# Designing a minibinder against a GatB/YqeY domain-containing protein

The target is a GatB/YqeY domain-containing protein from Erysipelotrichaceae.

Target sequence: MSFLDTLRKDKMEALKNKDTVKNGVCSLLISAIALKEKEGHAELSDDEAMSYVQKELKQTKEALSLTPADRMDLIEETKRKIEILEAYLPKQMSADELRAAILEILEEKQLERSNKSKGILIKETLARYPGKTDGKAVNQALAQLLK

Starting minibinder: SELRRLERWLDRVFDRLLERVEDGEDDPEDLVDLFFKIAQFYPNAERARFIYEVARRHFDDFERRDGGGSRRRAERMLRRARRDLRRQLRELEQ

Predicted structure:
């Protein structure tokens, strides 16, 4: 069962349960993925579809940080959206796990432990751990390694 | 007081959007989507509609001209929208 099939199933369950927040999240993700598949005339892999989940999660977290404090209804709804989106992603890597992964890449590719290698390290880390981390987290782990 | 609070909130929003333009991680269309996602959260519906109407003109013009633009065009659009919103808010206070 593809990730898109999972989203369609979850959308129908959310509709039956009158879970409007989850139904809306599933609908948005289905639309984005289906449009991309139509344009490319090919199914997206689960990793490619997962990038749409990560994009929506990033934007939803940003919106939460800027939500006025007196809109508790929207704060709670937005936190629920974040929960739903995170449940579709694999377990996120900790800062320690990221630093270990970056050190492994440094050794494997024989790269300098310097800012010269930063772009390559970010690219490789994101490619090896799709859905398990993001550019901000990798960049933060790198900053600590490259002190 | 309410207009001053709105102005401060908008400054935070635009500061964050300009920061994302500088970072270069977002397509300009994603920044527009983010702005409207945030703007609908403002507590006063009349003010939320006002923000939407003023900013939409700038964002529609930006998107229409070349289907998305360079980061410099996005920066200029955001700064122009901020200035226009500030100006119109001050006119409301008068």
């Amino acid at each position: 069962m593809s990730f898109l099939d999972t989203l369609r199933k979850d959308k129908m369950e959310a509709l039956k349960n009158k879970d409007t927040v989850k139904n809306g999240v599933c609908s948005l993700l289905i639309s984005a993925i289906a449009l991309k598949e139509k344009e490319g005339h090919a199914e997206l892999s689960d990793d490619e579809a997962m990038s749409y989940v990560q994009k929506e999660l990033k934007q939803t977290k940003e919106a939460l940080s800027l939500t006025p404090a007196d809109r508790m209804d929207l704060i709670e709804e937005t936190k629920r959206k974040i929960e739903i989106l995170e449940a579709y992603l694999p377990k996120q890597m900790s800062a320690d796990e990221l630093r270990a992964a970056i050190l492994e890449i440094l050794e494997e590719k024989q790269l300098e432990r310097s800012n010269k290698s930063k772009g390559i390290l970010i690219k490789e880390t994101l490619a090896r751990y799709p859905g398990k981390t993001d550019g901000k987290a990798v960049n933060q782990a790198l900053a600590q390694l490259l002190k | 007081s309410e207009l001053r609070r709105l102005e401060r909130w908008l400054d935070r929003v635009f500061d964050r959007l300009l920061e994302r333009v500088e970072d270069g991680e977002d397509d300009p269309e994603d920044l527009v989507d983010l702005f409207f996602k945030i703007a609908q959260f403002y507590p006063n519906a009349e003010r939320a509609r006002f923000i939407y109407e003023v900013a939409r003109r700038h964002f529609d013009d930006f998107e229409r001209r070349d289907g998305g633009g360079s980061r410099r065009r996005a920066e200029r659009m955001l700064r122009r929208a901020r200035r226009d919103l500030r100006r119109q808010l001050r006119e409301l206070e008068q």

All structures and binding outcomes here are computed predictions, with no affinity measurements behind them.

## Design 1: Trp9Phe, Asp30Phe and Ile38Phe

With Trp9Phe, Asp30Phe and Ile38Phe, predicted binding is weaker than for the starting design. In the starting binder, Trp9 on helix 1 hydrogen-bonds to the backbone of target Leu66 and rests against Pro68. On helix 2, Asp30 forms a salt bridge with target Lys55, and Ile38 lies against target Ala63 and Leu66.

Phenylalanine can supply neither tryptophan's ring NH nor aspartate's charge, and it is bulkier than isoleucine. Any of these differences could matter, but the variant has no reliably modelled position on the target. The starting design is kept.

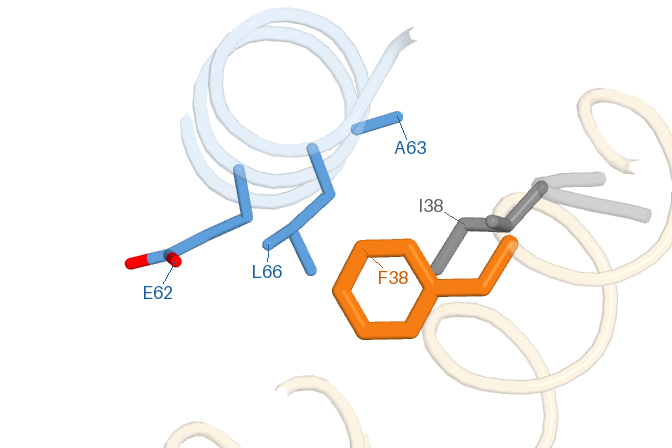
Ile38Phe near target Glu62, Ala63 and Leu66, with the old side chain in gray, the new one in orange and target residues in blue. Throughout, dashed lines are the polar contacts of just the one model drawn; the text goes by what most predictions agree on, which may be fewer bonds.

## Design 2: Arg20Val, Asp23Glu and Phe41Met

Arg20Val, Asp23Glu and Phe41Met together make predicted binding stronger. Binder Arg20, on helix 1, has a mixed environment: it pairs with target Glu62 but also brings its positive charge close to target Lys58. Valine removes both attraction and repulsion, and only grazes Glu62. Neither acid at binder position 23 holds a steady contact.

On helix 2, Met41 retains phenylalanine's contacts with target Thr67 and Leu74, though not those with Ala63 and Arg71. Relief of repulsion or methionine's flexible fit could explain the gain, but the substitutions are not tested separately. This becomes the best design so far, and all three carry forward.

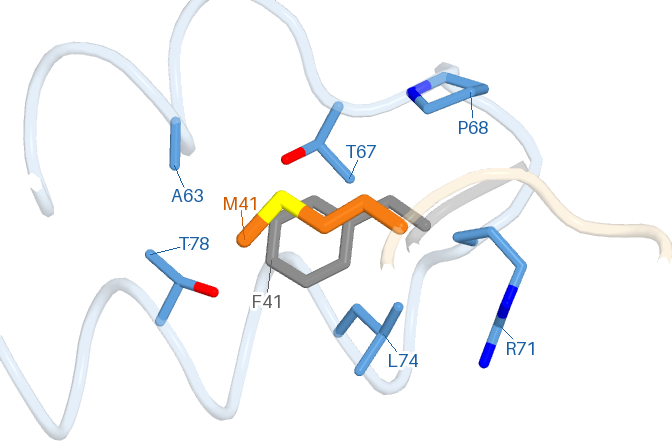
Phe41Met among target Ala63, Thr67, Pro68, Arg71, Leu74 and Thr78.

## Design 3: Pro43Tyr

Predicted binding is much weaker with Pro43Tyr. Binder Pro43 sits in the loop after helix 2, against Pro68 and Arg71 of a target loop. Tyrosine replaces a compact ring that restrains the backbone with a large, rotatable side chain. It may disturb the loop or crowd the target, although its placement is too uncertain to tell. Proline stays.

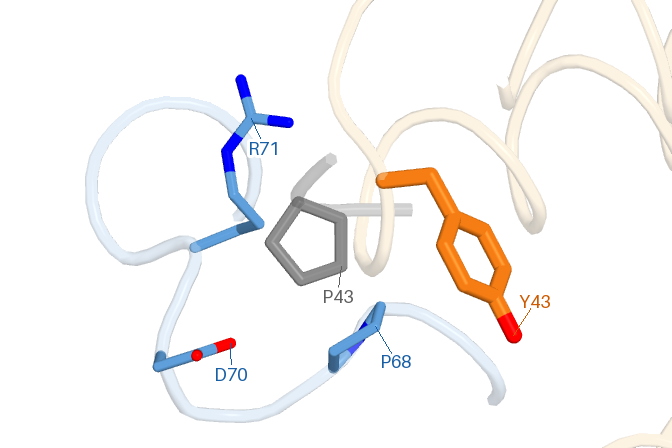
Pro43Tyr near target Pro68, Asp70 and Arg71, with the variant laid onto the earlier design's pose.

## Design 4: Pro43Ala

Pro43Ala gives weaker predicted binding than Design 2. Alanine keeps no steady hold on the target where proline meets Pro68 and Arg71. The neighboring binder residue, Tyr42, moves against target Pro68 but loses its backbone hydrogen bond to Arg71. Because a small replacement also does harm, crowding alone is unlikely to explain this position's sensitivity. Alanine is not kept.

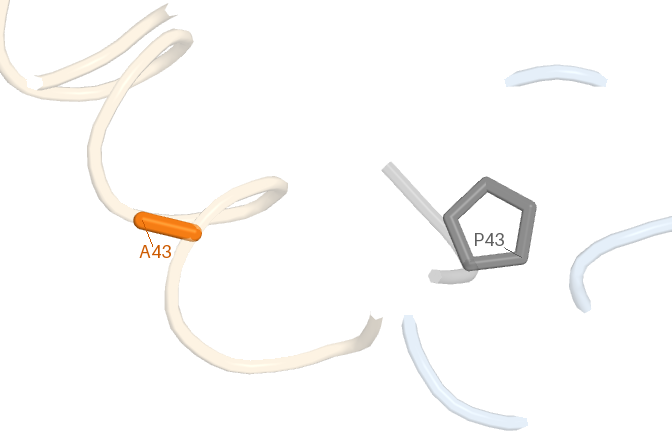
Pro43Ala, with the old binder laid onto the new pose and no target residue close enough to be drawn.

## Design 5: Arg16Lys and Leu34Thr

Combining Arg16Lys with Leu34Thr weakens predicted binding. Binder Arg16, on helix 1, forms a salt bridge with target Glu62 and lies along Leu66. Lysine touches both but lacks the bridge, so conserving a charge need not conserve an interaction. On helix 2, Leu34 fits against target Gln59 and Glu62, which the shorter threonine hardly reaches. Either loss could contribute, and Design 2 remains the best design so far.

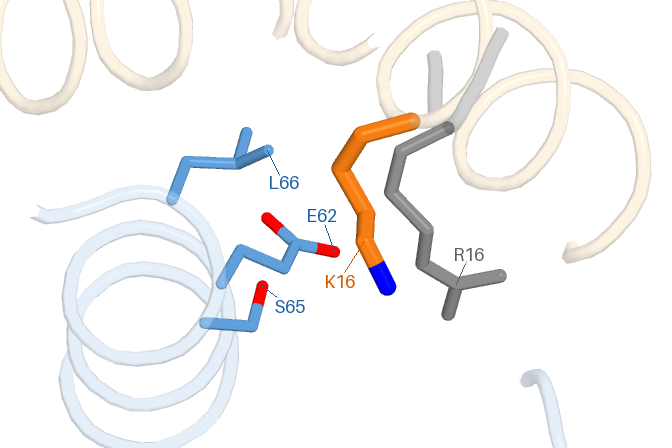
Arg16Lys beside target Glu62, Ser65 and Leu66, with the old binder laid onto the new pose.

## Design 6: Pro43Glu

Pro43Glu leaves predicted binding much weaker. The binder's new glutamate forms a salt bridge with target Arg71, but proline's contact with target Pro68 disappears, as does the backbone hydrogen bond from binder Tyr42 to Arg71. Large, small and charged replacements all fare worse here, suggesting that proline's particular shape and backbone restraint matter more than an added charge pair. Proline is retained.

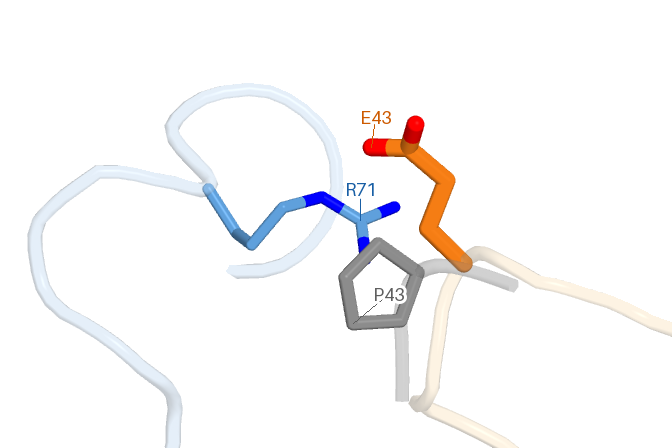
Pro43Glu beside target Arg71, with the old binder laid onto the new pose.

## Design 7: Ile38His

Predicted binding is essentially unchanged by Ile38His. Histidine occupies the same place on the binder's helix 2, against target Ala63 and Leu66. Nearby, binder Val13 gains contact with Leu66 while binder Arg16 loses it. The site apparently tolerates a modest polar ring, but offers it no new hydrogen bond. Isoleucine stays.

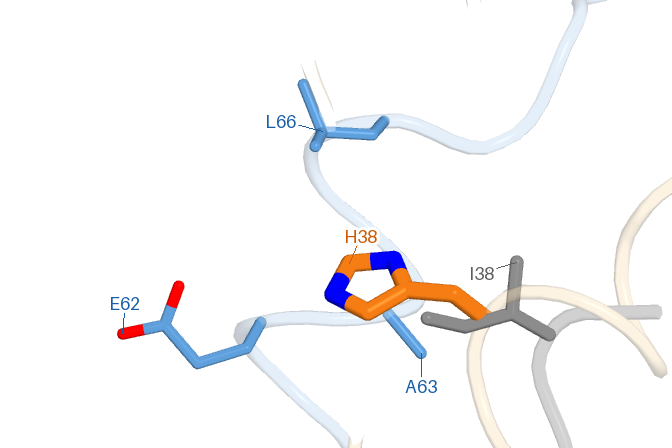
Ile38His beside target Glu62, Ala63 and Leu66.

## Design 8: Arg5His and Lys37Leu

With Arg5His and Lys37Leu, predicted binding becomes much weaker. In the best design so far, binder Arg5 on helix 1 pairs with target Asp70. Binder Lys37 on helix 2 pairs with target Glu56 and also lies against Gln59 and Ala63. Leucine is uncharged and histidine mostly so, which plausibly removes both salt bridges. No dependable arrangement emerges for the complex, and the loss cannot be assigned to either substitution. Both are discarded.

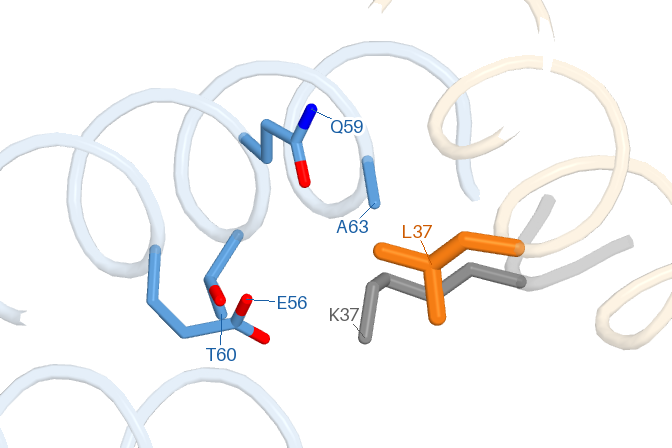
Lys37Leu near target Glu56, Gln59, Thr60 and Ala63.

## Design 9: Leu34Met

Leu34Met strengthens predicted binding. Like leucine, methionine on the binder's helix 2 lies against target Gln59 and Glu62. These residues have polar tips but nonpolar stems, and a longer, unbranched side chain may settle along them more closely. Binder Val13 also gains contact with target Leu66, while the backbone hydrogen bonds from binder Asp30 to target Gln59 and binder Tyr42 to target Arg71 are lost. The contacts alone do not explain the gain, but it follows from a single substitution. This is now the best design so far.

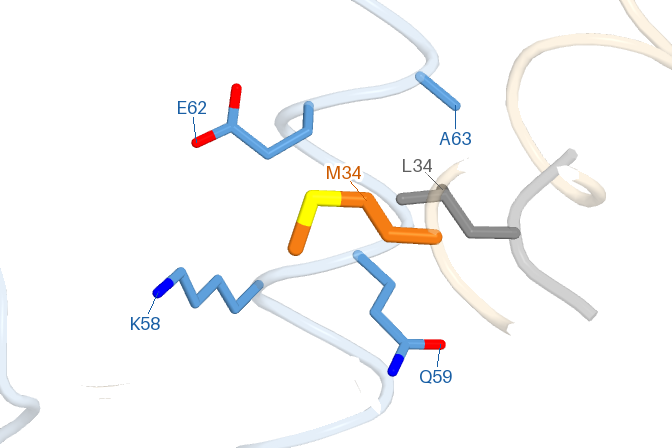
Leu34Met among target Lys58, Gln59, Glu62 and Ala63.

## Design 10: Asp33Arg

Asp33Arg leaves predicted binding about the same. Binder Asp33, on helix 2, only skims target Gln59, whereas arginine reaches target Glu56 and forms a salt bridge. That acid already pairs with binder Lys37, so another positive partner may add little. The substitution is not carried forward.

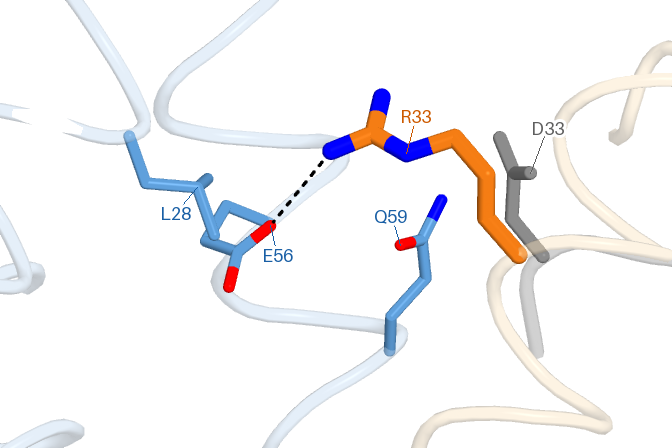
Asp33Arg near target Leu28, Glu56 and Gln59.

## Design 11: Arg16Val

Predicted binding is weaker after Arg16Val. Valine still touches target Glu62 and Leu66, but cannot reproduce arginine's salt bridge to Glu62. A new bridge from binder Glu23 to target Lys58 does not appear to compensate. Together with the lysine variant, this suggests that binder position 16 benefits from arginine's reach and charged tip. Design 9 remains the best design so far.

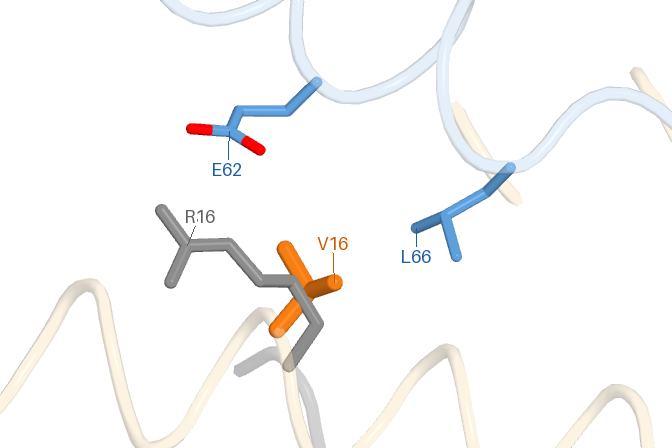
Arg16Val beside target Glu62 and Leu66.

## Design 12: Arg16Val, Met34Leu and Glu46Pro

Arg16Val, Met34Leu and Glu46Pro together yield much weaker predicted binding. Binder Val16 again lacks the bridge to target Glu62, and Leu34 touches target Gln59 without methionine's contact to Glu62. Binder position 46 has no steady target contact either way, though proline could alter helix 3, where it sits.

The first two substitutions each go against a preference seen in isolation, so their costs may add up; proline's share is unknown. New bridges from binder Glu22 and Glu23 to target Lys118 and Lys58 do not offset the loss. None of the substitutions is kept.

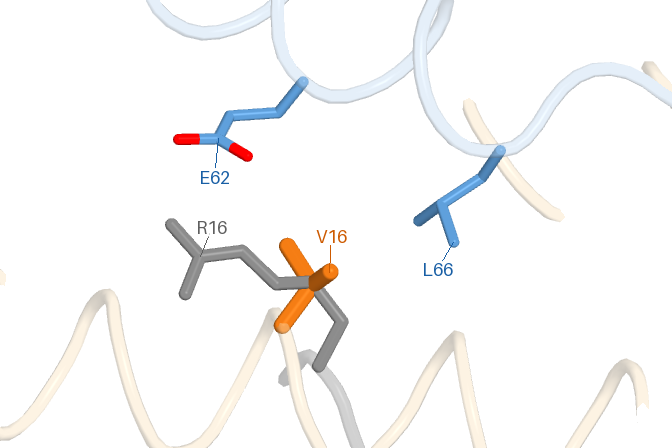
Arg16Val, in the triple variant, beside target Glu62 and Leu66.

## Design 13: Val20Glu, Glu25Ile and Asp33Leu

The combination of Val20Glu, Glu25Ile and Asp33Leu weakens predicted binding. Binder Glu20 gains a salt bridge to target Lys58 but approaches the like charge of Glu62, mirroring the conflict that arginine faces there.

Binder Glu25, in the loop after helix 1, pairs with target Lys58, touches Gly135 and hydrogen-bonds to the backbone of Lys136. Isoleucine retains only a glancing contact with Lys58. Binder Leu33, like aspartate, scarcely meets target Gln59. The changes at 20 and 25 are the likelier causes, though neither is isolated. Design 9 is retained.

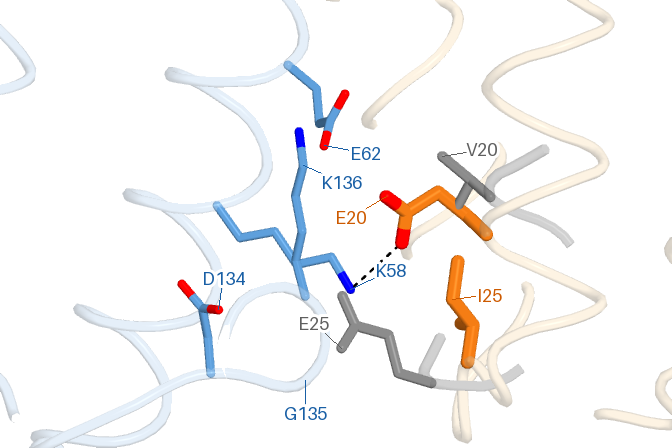
Glu25Ile and Val20Glu near target Lys58, Glu62, Asp134, Gly135 and Lys136.

## Design 14: Arg12Gln, Ile38Leu and Tyr42Arg

Predicted binding is much weaker with Arg12Gln, Ile38Leu and Tyr42Arg. Beforehand, binder Arg12 hydrogen-bonds to the backbone of target Ser65 and lies against Leu66, while binder Ile38 meets target Ala63 and Leu66. Binder Tyr42, in the loop, lightly brushes target Pro68 and Arg71.

Glutamine shortens the reach at 12, leucine shifts the branching at 38, and arginine at 42 could repel target Arg71. These remain possibilities, since the variant cannot be placed on the target with confidence. All three are dropped.

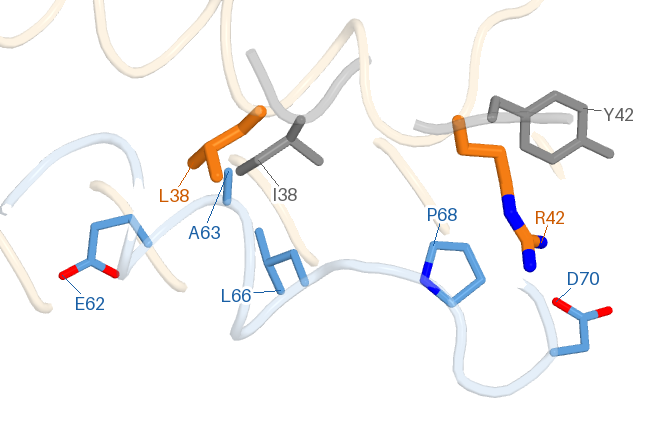
Ile38Leu and Tyr42Arg near target Glu62, Ala63, Leu66, Pro68 and Asp70.

## Design 15: Arg5Gln and Glu23His

Arg5Gln with Glu23His gives stronger predicted binding. Binder Glu23, on helix 1, is only just within reach of target Asn139. Histidine rests against that residue and hydrogen-bonds to it, a natural pairing of a polar ring with an amide.

Binder Gln5 gives up the salt bridge to target Asp70. That bridge therefore seems dispensable here, which casts more suspicion on Lys37Leu in Design 8. His23 is the more evident source of the gain, although it is not tested alone. Both substitutions are kept.

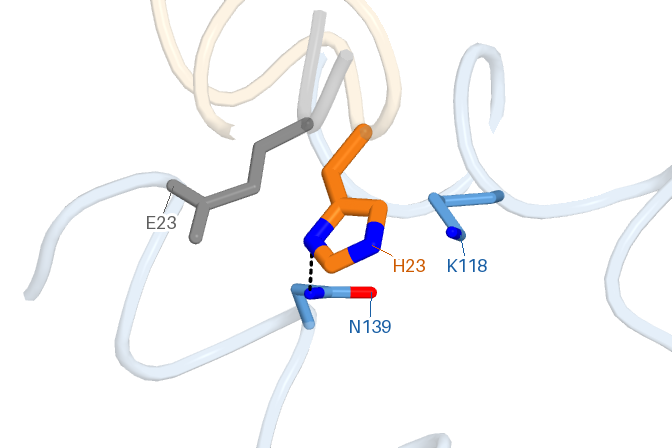
Glu23His near target Lys118 and Asn139.

## The resulting binder

Design 15 is the best overall, with a confidently modelled interface and much stronger predicted binding than the starting design. It carries Arg5Gln, Arg20Val, Asp23His, Leu34Met and Phe41Met.

Final sequence: SELRQLERWLDRVFDRLLEVVEHGEDDPEDLVDMFFKIAQMYPNAERARFIYEVARRHFDDFERRDGGGSRRRAERMLRRARRDLRRQLRELEQ

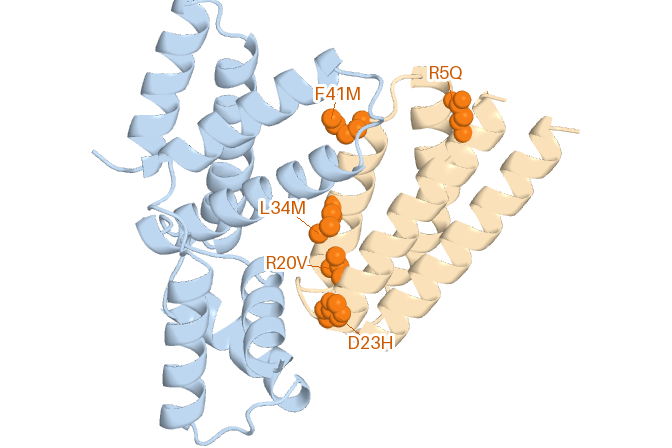
The whole final complex, with the target in pale blue, the binder in pale orange and side chains that differ from the start as orange spheres.

## What this target wants from a binder

The predictions favor nonpolar side chains along the target helix bearing Gln59, Glu62, Ala63 and Leu66. Methionine suits binder position 34, and isoleucine or histidine fits at 38. Binder Met41 extends this surface to target Thr67, Leu74 and Thr78, while binder Trp9 and Arg12 combine surface contact with hydrogen bonds to the target backbone. Proline is preferred at 43, beside target Arg71.

Around this surface, the modelled interface uses complementary charges: binder Arg16 for target Glu62, Lys37 for Glu56, Asp30 for Lys55, and Glu25 and Asp26 for Lys58. A neutral residue appears to suit binder position 20, between opposite target charges, and histidine at 23 reaches target Asn139. Among these preferences, Arg16, Met34 and Pro43 have the most direct support, from single substitutions.

The predictions argue against replacing Pro43 or shortening Arg16 and, less certainly, against removing the charges at 25, 30 or 37. They also give no reason to add a salt bridge for its own sake: the one at 33 brings no gain, and the one at 43 accompanies a large loss.